# Swapping side chains in an antibody Fv against a tRNA ligase domain

Our target was the B5 domain of the phenylalanine--tRNA ligase beta subunit from Anaplasma marginale.

Target sequence: SEGRVISFNPDSVGVIGSVEIEREEILRILTALGFDVNADKDRQWEVSVPSWRLADVRSSFDVVEEVLRMHGYDKVQE

Starting Fv, numbered sequentially along each chain: VH: EVKLVESGGGLVKPGGSLKLSCAASGFTFSSYHMSWVRQSPEKRLEWVAEVTQGGGKQYYPDTVTGRFTISRDNAKNILYLEMSSLRSEDTAMYYCTRNIQSFDSLGTFEYWGQGTLVTVSA VL: DILLTQSPASLSASVGETVTITCRASENVDYLLAWYQQKQGKSPQLLVYNADILAEGVPSRFSGSGSDTQFSLKINTLQPEDFGTYYCQHSYGSPLTFGGGTKLEIK

Folding the sequences together gives this model.
């Protein structure tokens, strides 16, 4: 099967979530969730979706929502 | 109605400094990324600065890095551009822009002001 | 830096004609390309973003197309208010860059 690569602007996380979040934290969260992230471009990161997530991570909006969900969870545990 | 009004342009000698202002109204200023875009006398457009909605992160091209500083005052709804070490190549009409609030296109300039002219001449 | 090359640099056309302007990127910019219109003496205005989405209030005679490195702006049935200069701009990477412009003049 073919994998999925999603391109998104990491600044979208802060805009959509109305939160301050560092790009380093966004990268940490996505990596921890099993995504492979190419952050070579400043404005558009490429995210390879792991095979077990292909059904529910289909767009850049889904990627941003995953980060926001985990960001909220991490704040509670801190 | 969205309004962006630039001011602060003028004539300056090479090596000089200027601070541009952009008064914003008609929208929730603190919810949008804002940018400065300039247009040379030859009509070339060049993006020169962007700032996030909260002011926490700024972006610049290499042509102005270290010389230009973008900032914003969300309490007063004003966007600023501080320019130093000005060169003749910086001569341009400087436009204040509001970046589109689209999930995929944050680097697109949705609304533009009328511009303020900066002339750098020996 | 990603270079955007517009063609033609200038174009003469009559009211009622249909014209197409192209923009080629030196690197893949996906669909992250915008088009702006600048009328004589005015600031630019957004026409199209994400390659083919019309900005609010833009007439349907404008349409954008393309992806990756090849993009077009088509203007059907030119009106007197459409004459001016058109610029493409990508938002894929830093720096954000514009094309050199296409001047559309009355024949």
């Amino acid at each position: 099967s073919e994998g999925r690569v999603i391109s998104f602007n990491p600044d979208s996380v802060g805009v959509i979530g109305s939160v301050e979040i560092e790009r380093e934290e966004i990268l940490r969260i996505l990596t921890a969730l099993g995504f492979d992230v190419n952050a070579d471009k400043d404005r558009q990161w490429e995210v390879s979706v792991p095979s077990w997530r292909l059904a529910d991570v289909r767009s850049s909006f889904d990627v941003v929502e995953e980060v926001l969900r985990m960001h909220g969870y991490d704040k509670v545990q801190e | 109605e969205v309004k962006l009004v630039e001011s602060g342009g003028g004539l300056v000698k090479p090596g000089g400094s200027l601070k541009l202002s952009c008064a914003a109204s008609g929208f929730t200023f603190s919810s949008y990324h804002m940018s400065w875009v300039r247009q040379s006398p030859e009509k070339r457009l060049e993006w020169v600065a962007e700032v996030t909605q909260g002011g926490g992160k700024q972006y610049y091209p290499d042509t102005v890095t270290g010389r230009f500083t973008i900032s914003r005052d969300n309490a007063k709804n004003i966007l600023y551009l501080e320019m130093s070490s000005l060169r003749s190549e910086d001569t341009a009409m400087y436009y204040c822009t509001r970046n589109i609030q689209s999930f995929d296109s944050l680097g697109t300039f949705e609304y533009w002001g009328q511009g303020t002219l900066v002339t750098v001449s020996a | 830096d990603i270079l955007l090359t517009q063609s033609p640099a200038s174009l003469s056309a009559s009211v009622g004609e249909t014209v197409t302007i192209t923009c080629r990127a030196s690197e893949n910019v996906d669909y992250l390309l915008a088009w702006y219109q600048q009328k004589q003496g005015k600031s630019p205005q957004l026409l199209v973003y994400n390659a083919d989405i019309l900005a609010e209030g833009v007439p349907s005679r404008f349409s954008g197309s393309g992806s990756d490195t090849q993009f077009s702006l088509k203007i059907n049935t030119l009106q007197p208010e459409d004459f001016g200069t058109y610029y493409c701009q990508h938002s894929y990477g830093s720096p954000l860059t514009f094309g050199g412009g296409t001047k559309l003049e009355i024949k």

Every structure and binding effect I describe was predicted by computation, and none was measured.

## 1. VL Tyr92Ile

The VL Tyr92Ile mutant was predicted to keep the affinity of the starting design, which remained the parent. In CDR-L3, tyrosine lay against target Lys41 and Gln44, while isoleucine reached only Gln44. Apparently the aromatic ring was dispensable.

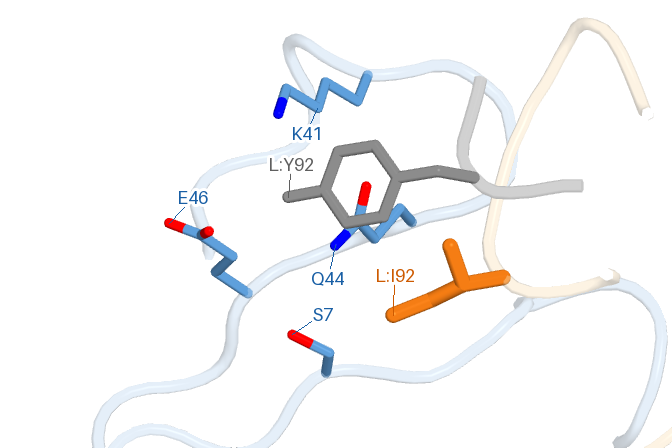
VL Tyr92Ile, with the old side chain gray, the new one orange, and target Ser7, Lys41, Gln44 and Glu46 blue. Each close-up shows one of several predicted models, with close polar atoms joined by dashes; a bond that most other predictions lack is treated as absent in the text.

## 2. VH Glu50Gln

Modeling suggested that VH Glu50Gln greatly loosened binding. This CDR-H2 glutamate had formed a salt bridge with target Arg43, despite sitting near the like-charged target Asp11. The mutant could not be placed reliably, so I can only infer that the bridge was worth more than any relief from repulsion.

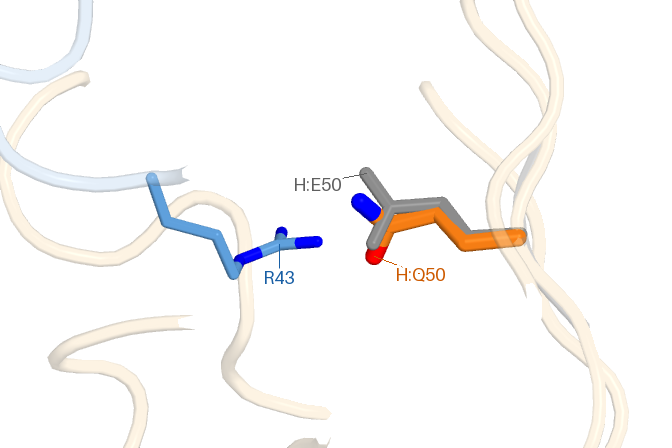
VH Glu50Gln laid onto the parent's pose, beside target Arg43.

## 3. VH Phe103Tyr + VH Asp104Lys

VH Phe103Tyr + VH Asp104Lys versus the parent: far weaker, by prediction. In CDR-H3, phenylalanine had covered a largely hydrophobic, helical patch of target Ser12, Ile16, Ser60, Phe61 and Val64, while aspartate grazed Ser60. With no trustworthy structure, this mutant could not separate the added hydroxyl from the charge reversal.

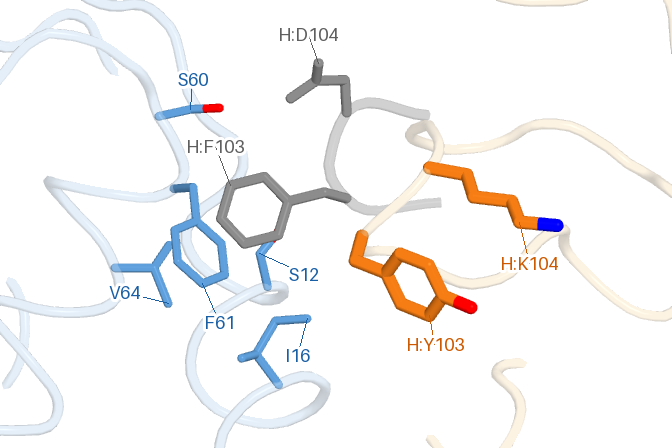
VH Phe103Tyr + VH Asp104Lys laid onto the parent's pose, with target Ser12, Ile16, Ser60, Phe61 and Val64.

## 4. VH Gly54Phe + VL Ser94Asn

The VH Gly54Phe + VL Ser94Asn mutant was predicted to gain affinity, and it became the parent. Where glycine had made no lasting contact, phenylalanine extended CDR-H2 onto the target loop at Ser18, Val19 and Glu20. In CDR-L3, asparagine kept serine's packing against target Asp42 and Arg43 and added hydrogen bonds to both. Either swap, or both, could have supplied the gain.

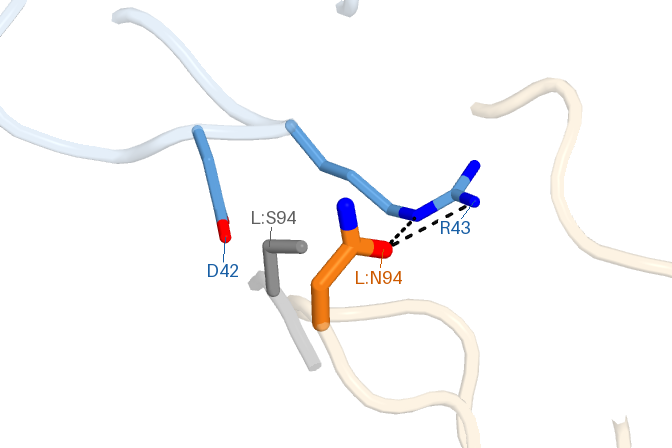
VL Ser94Asn beside target Asp42 and Arg43.

## 5. VH Phe103Tyr

The modeled complex suggested that VH Phe103Tyr, now alone, tightened binding, so it was carried forward. The ring still covered target Ile16, Ser60, Phe61 and Val64. Its backbone hydrogen bond to target Ser12 disappeared, while VH Leu106 regained contact with target Val15. Those shifts hardly explained the gain, but the result cast suspicion on the lysine in mutant 3, albeit in a different parent.

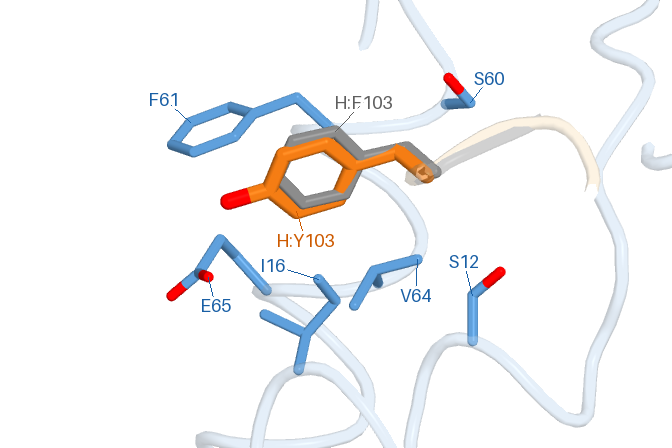
VH Phe103Tyr among target Ser12, Ile16, Ser60, Phe61, Val64 and Glu65.

## 6. VL Asn94Pro

VL Asn94Pro versus the parent: much weaker predicted binding. Asparagine had rested against target Asp42 and Arg43, hydrogen bonding to the arginine. Proline has no polar side chain and restricts the backbone. Either feature might have hurt, but the mutant's placement was too uncertain to tell.

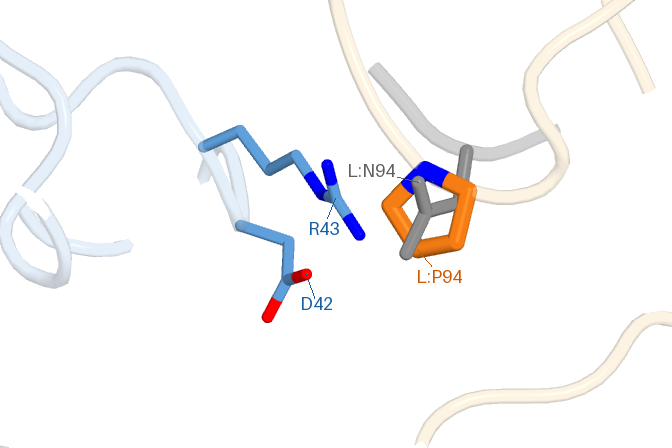
VL Asn94Pro with target Asp42 and Arg43.

## 7. VL Gly93Asp

The VL Gly93Asp mutant gained predicted affinity and took over as parent. Glycine had only brushed target Arg43. Aspartate leaned on target Lys41 and hydrogen bonded to the backbone of Asp42 and Arg43. Notice that this put an acid near target Asp42; the new contacts presumably outweighed the repulsion.

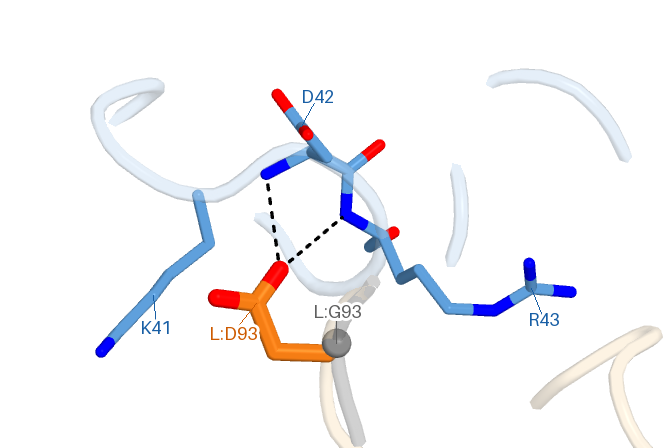
VL Gly93Asp beside target Lys41, Asp42 and Arg43.

## 8. VH Phe54Val + VH Lys57Ser

The model suggested that VH Phe54Val + VH Lys57Ser loosened binding. Valine reached target Glu20 but gave up Ser18 and Val19. Serine removed a positive charge near target Arg23 without forming a stable contact. My reading is that lost packing exceeded any electrostatic benefit, although neither swap was tested alone.

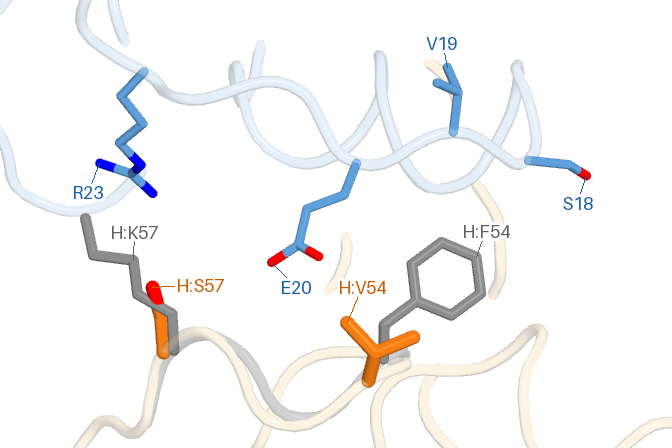
VH Phe54Val + VH Lys57Ser with target Ser18, Val19, Glu20 and Arg23.

## 9. VH Tyr103Gly + VH Gly107Arg

VH Tyr103Gly + VH Gly107Arg against the parent: far weaker in the calculation. One swap stripped the ring from the target's hydrophobic patch. The other put a bulky cation where glycine had skimmed target Arg43. Both were plausible liabilities, and no dependable complex emerged to distinguish them.

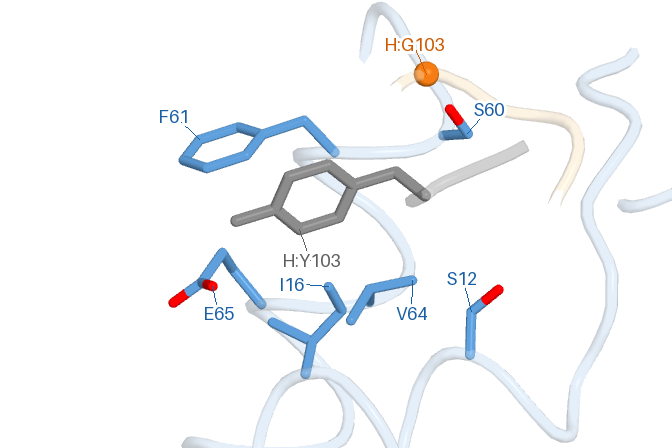
VH Tyr103Gly laid onto the parent's pose, with target Ile16, Ser60, Phe61 and Val64.

## 10. VH Leu106Gly

The VH Leu106Gly mutant was predicted to lose a great deal of affinity. This CDR-H3 leucine had nestled against Asp11 and Val15 on a target helix, whereas glycine scarcely reached target Asn9 and Arg43. New hydrogen bonds appeared elsewhere, but they seemingly could not replace leucine's nonpolar bulk.

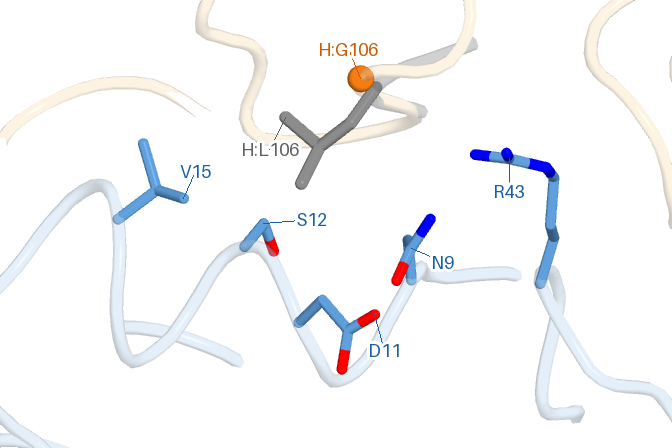
VH Leu106Gly among target Asn9, Asp11, Ser12, Val15 and Arg43.

## 11. VH Tyr59Thr + VL Leu96Pro

In the modeled complex, VH Tyr59Thr + VL Leu96Pro loosened binding. The CDR-H2 tyrosine had hydrogen bonded to target Asp11 and Arg23, and the shorter threonine reached neither. Proline preserved leucine's contact with target Arg43. That made the missing tyrosine my likelier suspect, though proline could also have strained CDR-L3.

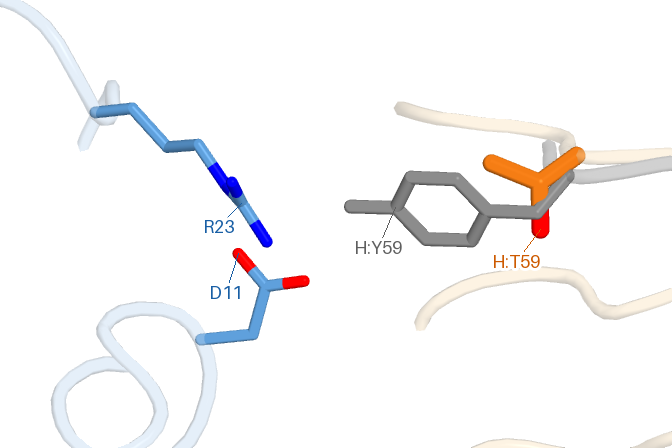
VH Tyr59Thr with target Asp11 and Arg23.

## 12. VH Tyr103Pro + VL Tyr92Ile

VH Tyr103Pro + VL Tyr92Ile versus the parent: predicted stronger, and both swaps were kept. Proline held the patch that tyrosine had covered, added target Ser12, and made a main-chain hydrogen bond with target Asn9, as VH Ser102 and VH Asp104 lost backbone bonds. Isoleucine added packing against target Lys41 and a main-chain bond with target Gln44. It had been neutral in mutant 1, but its neighbors had since changed, so I cannot credit proline alone.

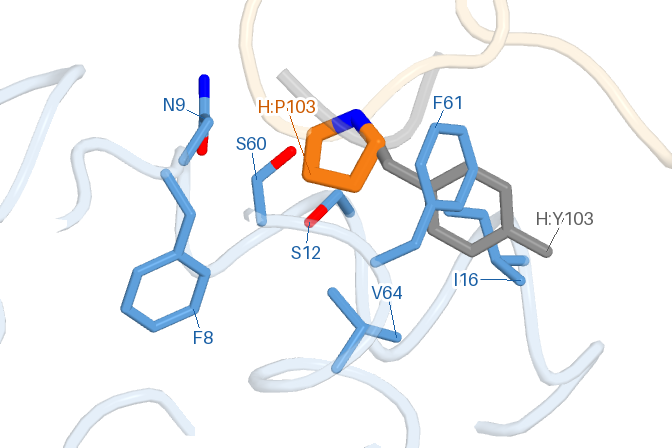
VH Tyr103Pro among target Asn9, Ser12, Ile16, Ser60, Phe61 and Val64.

## 13. VH Ser102Tyr

The VH Ser102Tyr mutant was expected to keep roughly the same affinity, and the parent stayed. Tyrosine settled against target Phe61, which serine had hardly touched. Extra aromatic contact at this spot in CDR-H3 apparently bought little.

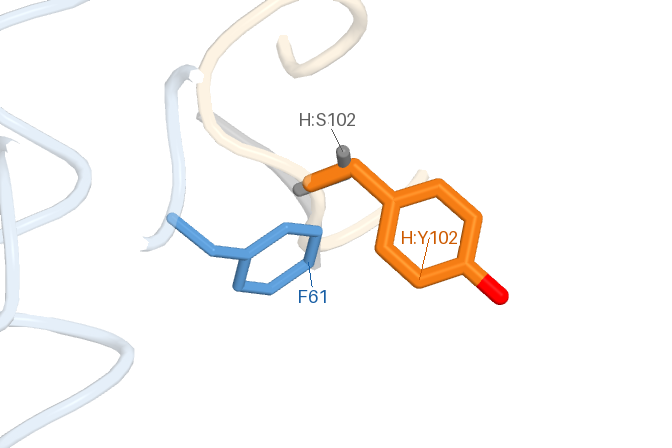
VH Ser102Tyr beside target Phe61.

## 14. VL Asp30Val

Modeling suggested that VL Asp30Val loosened binding. This CDR-L1 aspartate had only grazed target Ser7, and valine found no lasting partner, so the local contacts did not explain the loss. Farther away, CDR-H3 gained backbone hydrogen bonds while VH Pro103 lost packing against target Ser12 and Val64, hinting at an indirect effect.

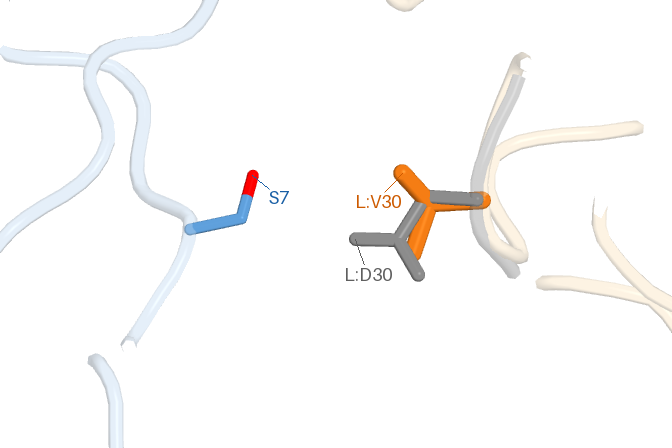
VL Asp30Val with target Ser7.

## 15. VH Ser31Thr + VH Tyr59Ser

VH Ser31Thr + VH Tyr59Ser against the parent: much weaker, as computed. In CDR-H1, threonine skimmed target Val15 just as serine had. At VH 59, however, the hydrogen bonds to target Asp11 and Arg23 vanished, along with packing against Asp11. Once again, a paired swap implicated the tyrosine without isolating it.

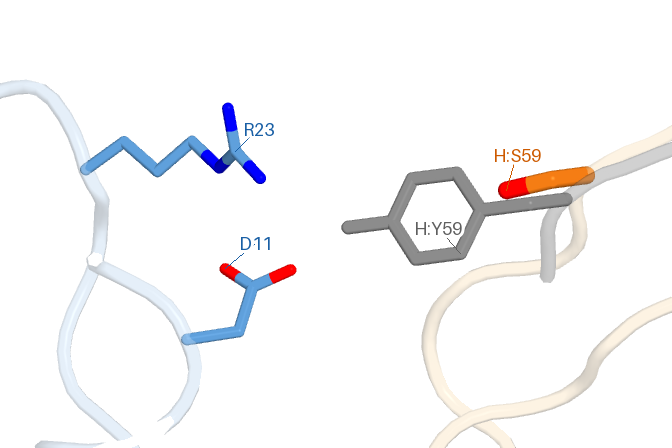
VH Tyr59Ser with target Asp11 and Arg23.

## 16. VL Ile92Phe + VL Asp93Gly

The VL Ile92Phe + VL Asp93Gly mutant was predicted to lose affinity sharply. Phenylalanine still touched target Gln44 but lost the main-chain bond to it and the contact with target Lys41. Glycine surrendered aspartate's bonds to the backbone of target Asp42 and Arg43. Undoing the favorable swap of mutant 7 probably explained at least part of the drop.

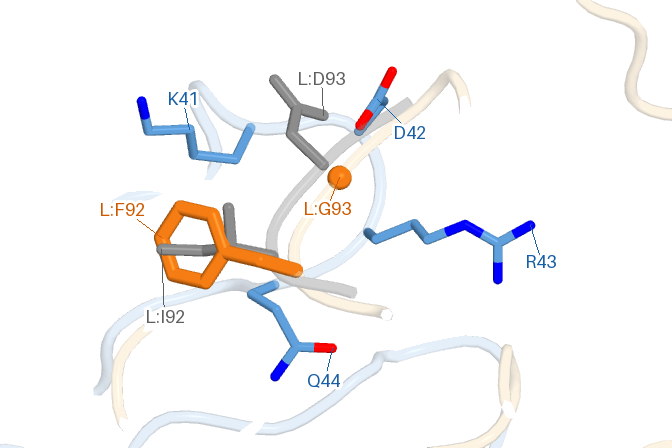
VL Ile92Phe + VL Asp93Gly with target Lys41, Asp42, Arg43 and Gln44.

## 17. VH Asp104Gln + VL Asp93Glu

The modeled complex suggested that VH Asp104Gln + VL Asp93Glu greatly loosened binding. Glutamine hydrogen bonded to target Ser60, previously a glancing contact, and glutamate formed a salt bridge with target Lys41. Yet CDR-L3 lost its bonds to the backbone of target Asp42, Arg43 and Gln44, and VH Pro103 lost some packing. Perhaps the longer acid spoiled a close fit, although the VH swap may have shared the blame.

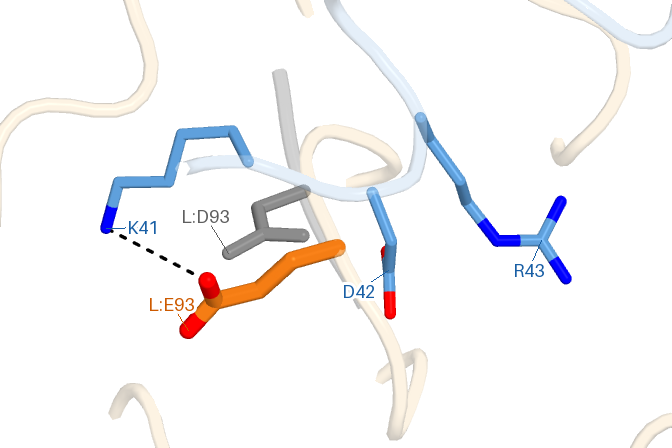
VL Asp93Glu beside target Lys41, Asp42 and Arg43.

## What this target wanted

The best design was mutant 12, predicted to bind far better than the start, with a confidently modeled interface. It carried VH Gly54Phe + VH Phe103Pro + VL Tyr92Ile + VL Gly93Asp + VL Ser94Asn.

Final sequence: VH: EVKLVESGGGLVKPGGSLKLSCAASGFTFSSYHMSWVRQSPEKRLEWVAEVTQFGGKQYYPDTVTGRFTISRDNAKNILYLEMSSLRSEDTAMYYCTRNIQSPDSLGTFEYWGQGTLVTVSA VL: DILLTQSPASLSASVGETVTITCRASENVDYLLAWYQQKQGKSPQLLVYNADILAEGVPSRFSGSGSDTQFSLKINTLQPEDFGTYYCQHSIDNPLTFGGGTKLEIK

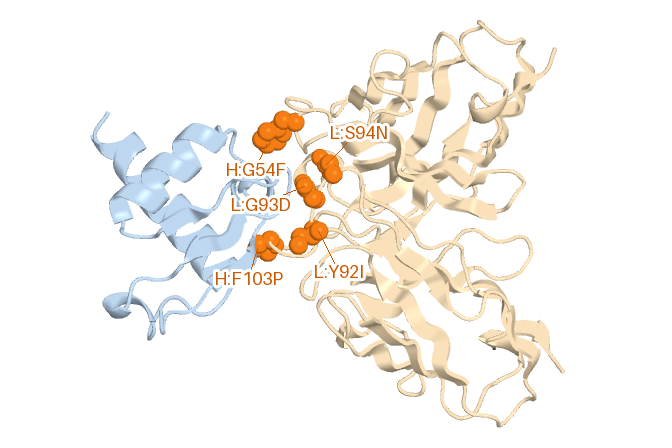
The final complex, with the target pale blue, the binder pale orange, and side chains that differ from the start as orange spheres.

So what should you take away? Against the target's helices, the predictions favored nonpolar packing from leucine at VH 106 and a ring at VH 103. Tyrosine beat phenylalanine there, but the best design's proline suggested that the ring need not be aromatic. In CDR-H2, they favored glutamate at VH 50 for target Arg43 and, on evidence from paired swaps, a large hydrophobic residue at VH 54 and tyrosine's long hydrogen-bonding reach at VH 59.

Along the target loop from Lys41 to Gln44, they favored short polar side chains, aspartate at VL 93 and probably asparagine at VL 94, with isoleucine fitting beside them at VL 92. Bonds to that loop's backbone appeared more valuable than a new salt bridge.

The predictions argued against neutralizing VH Glu50, stripping VH Leu106 to glycine, and placing proline at VL 94 or valine at VL 30. Less directly, they disfavored shrinking VH 54 or VH 59, glycine at VH 103, lengthening VL Asp93, and positive charge at VH 104 or VH 107.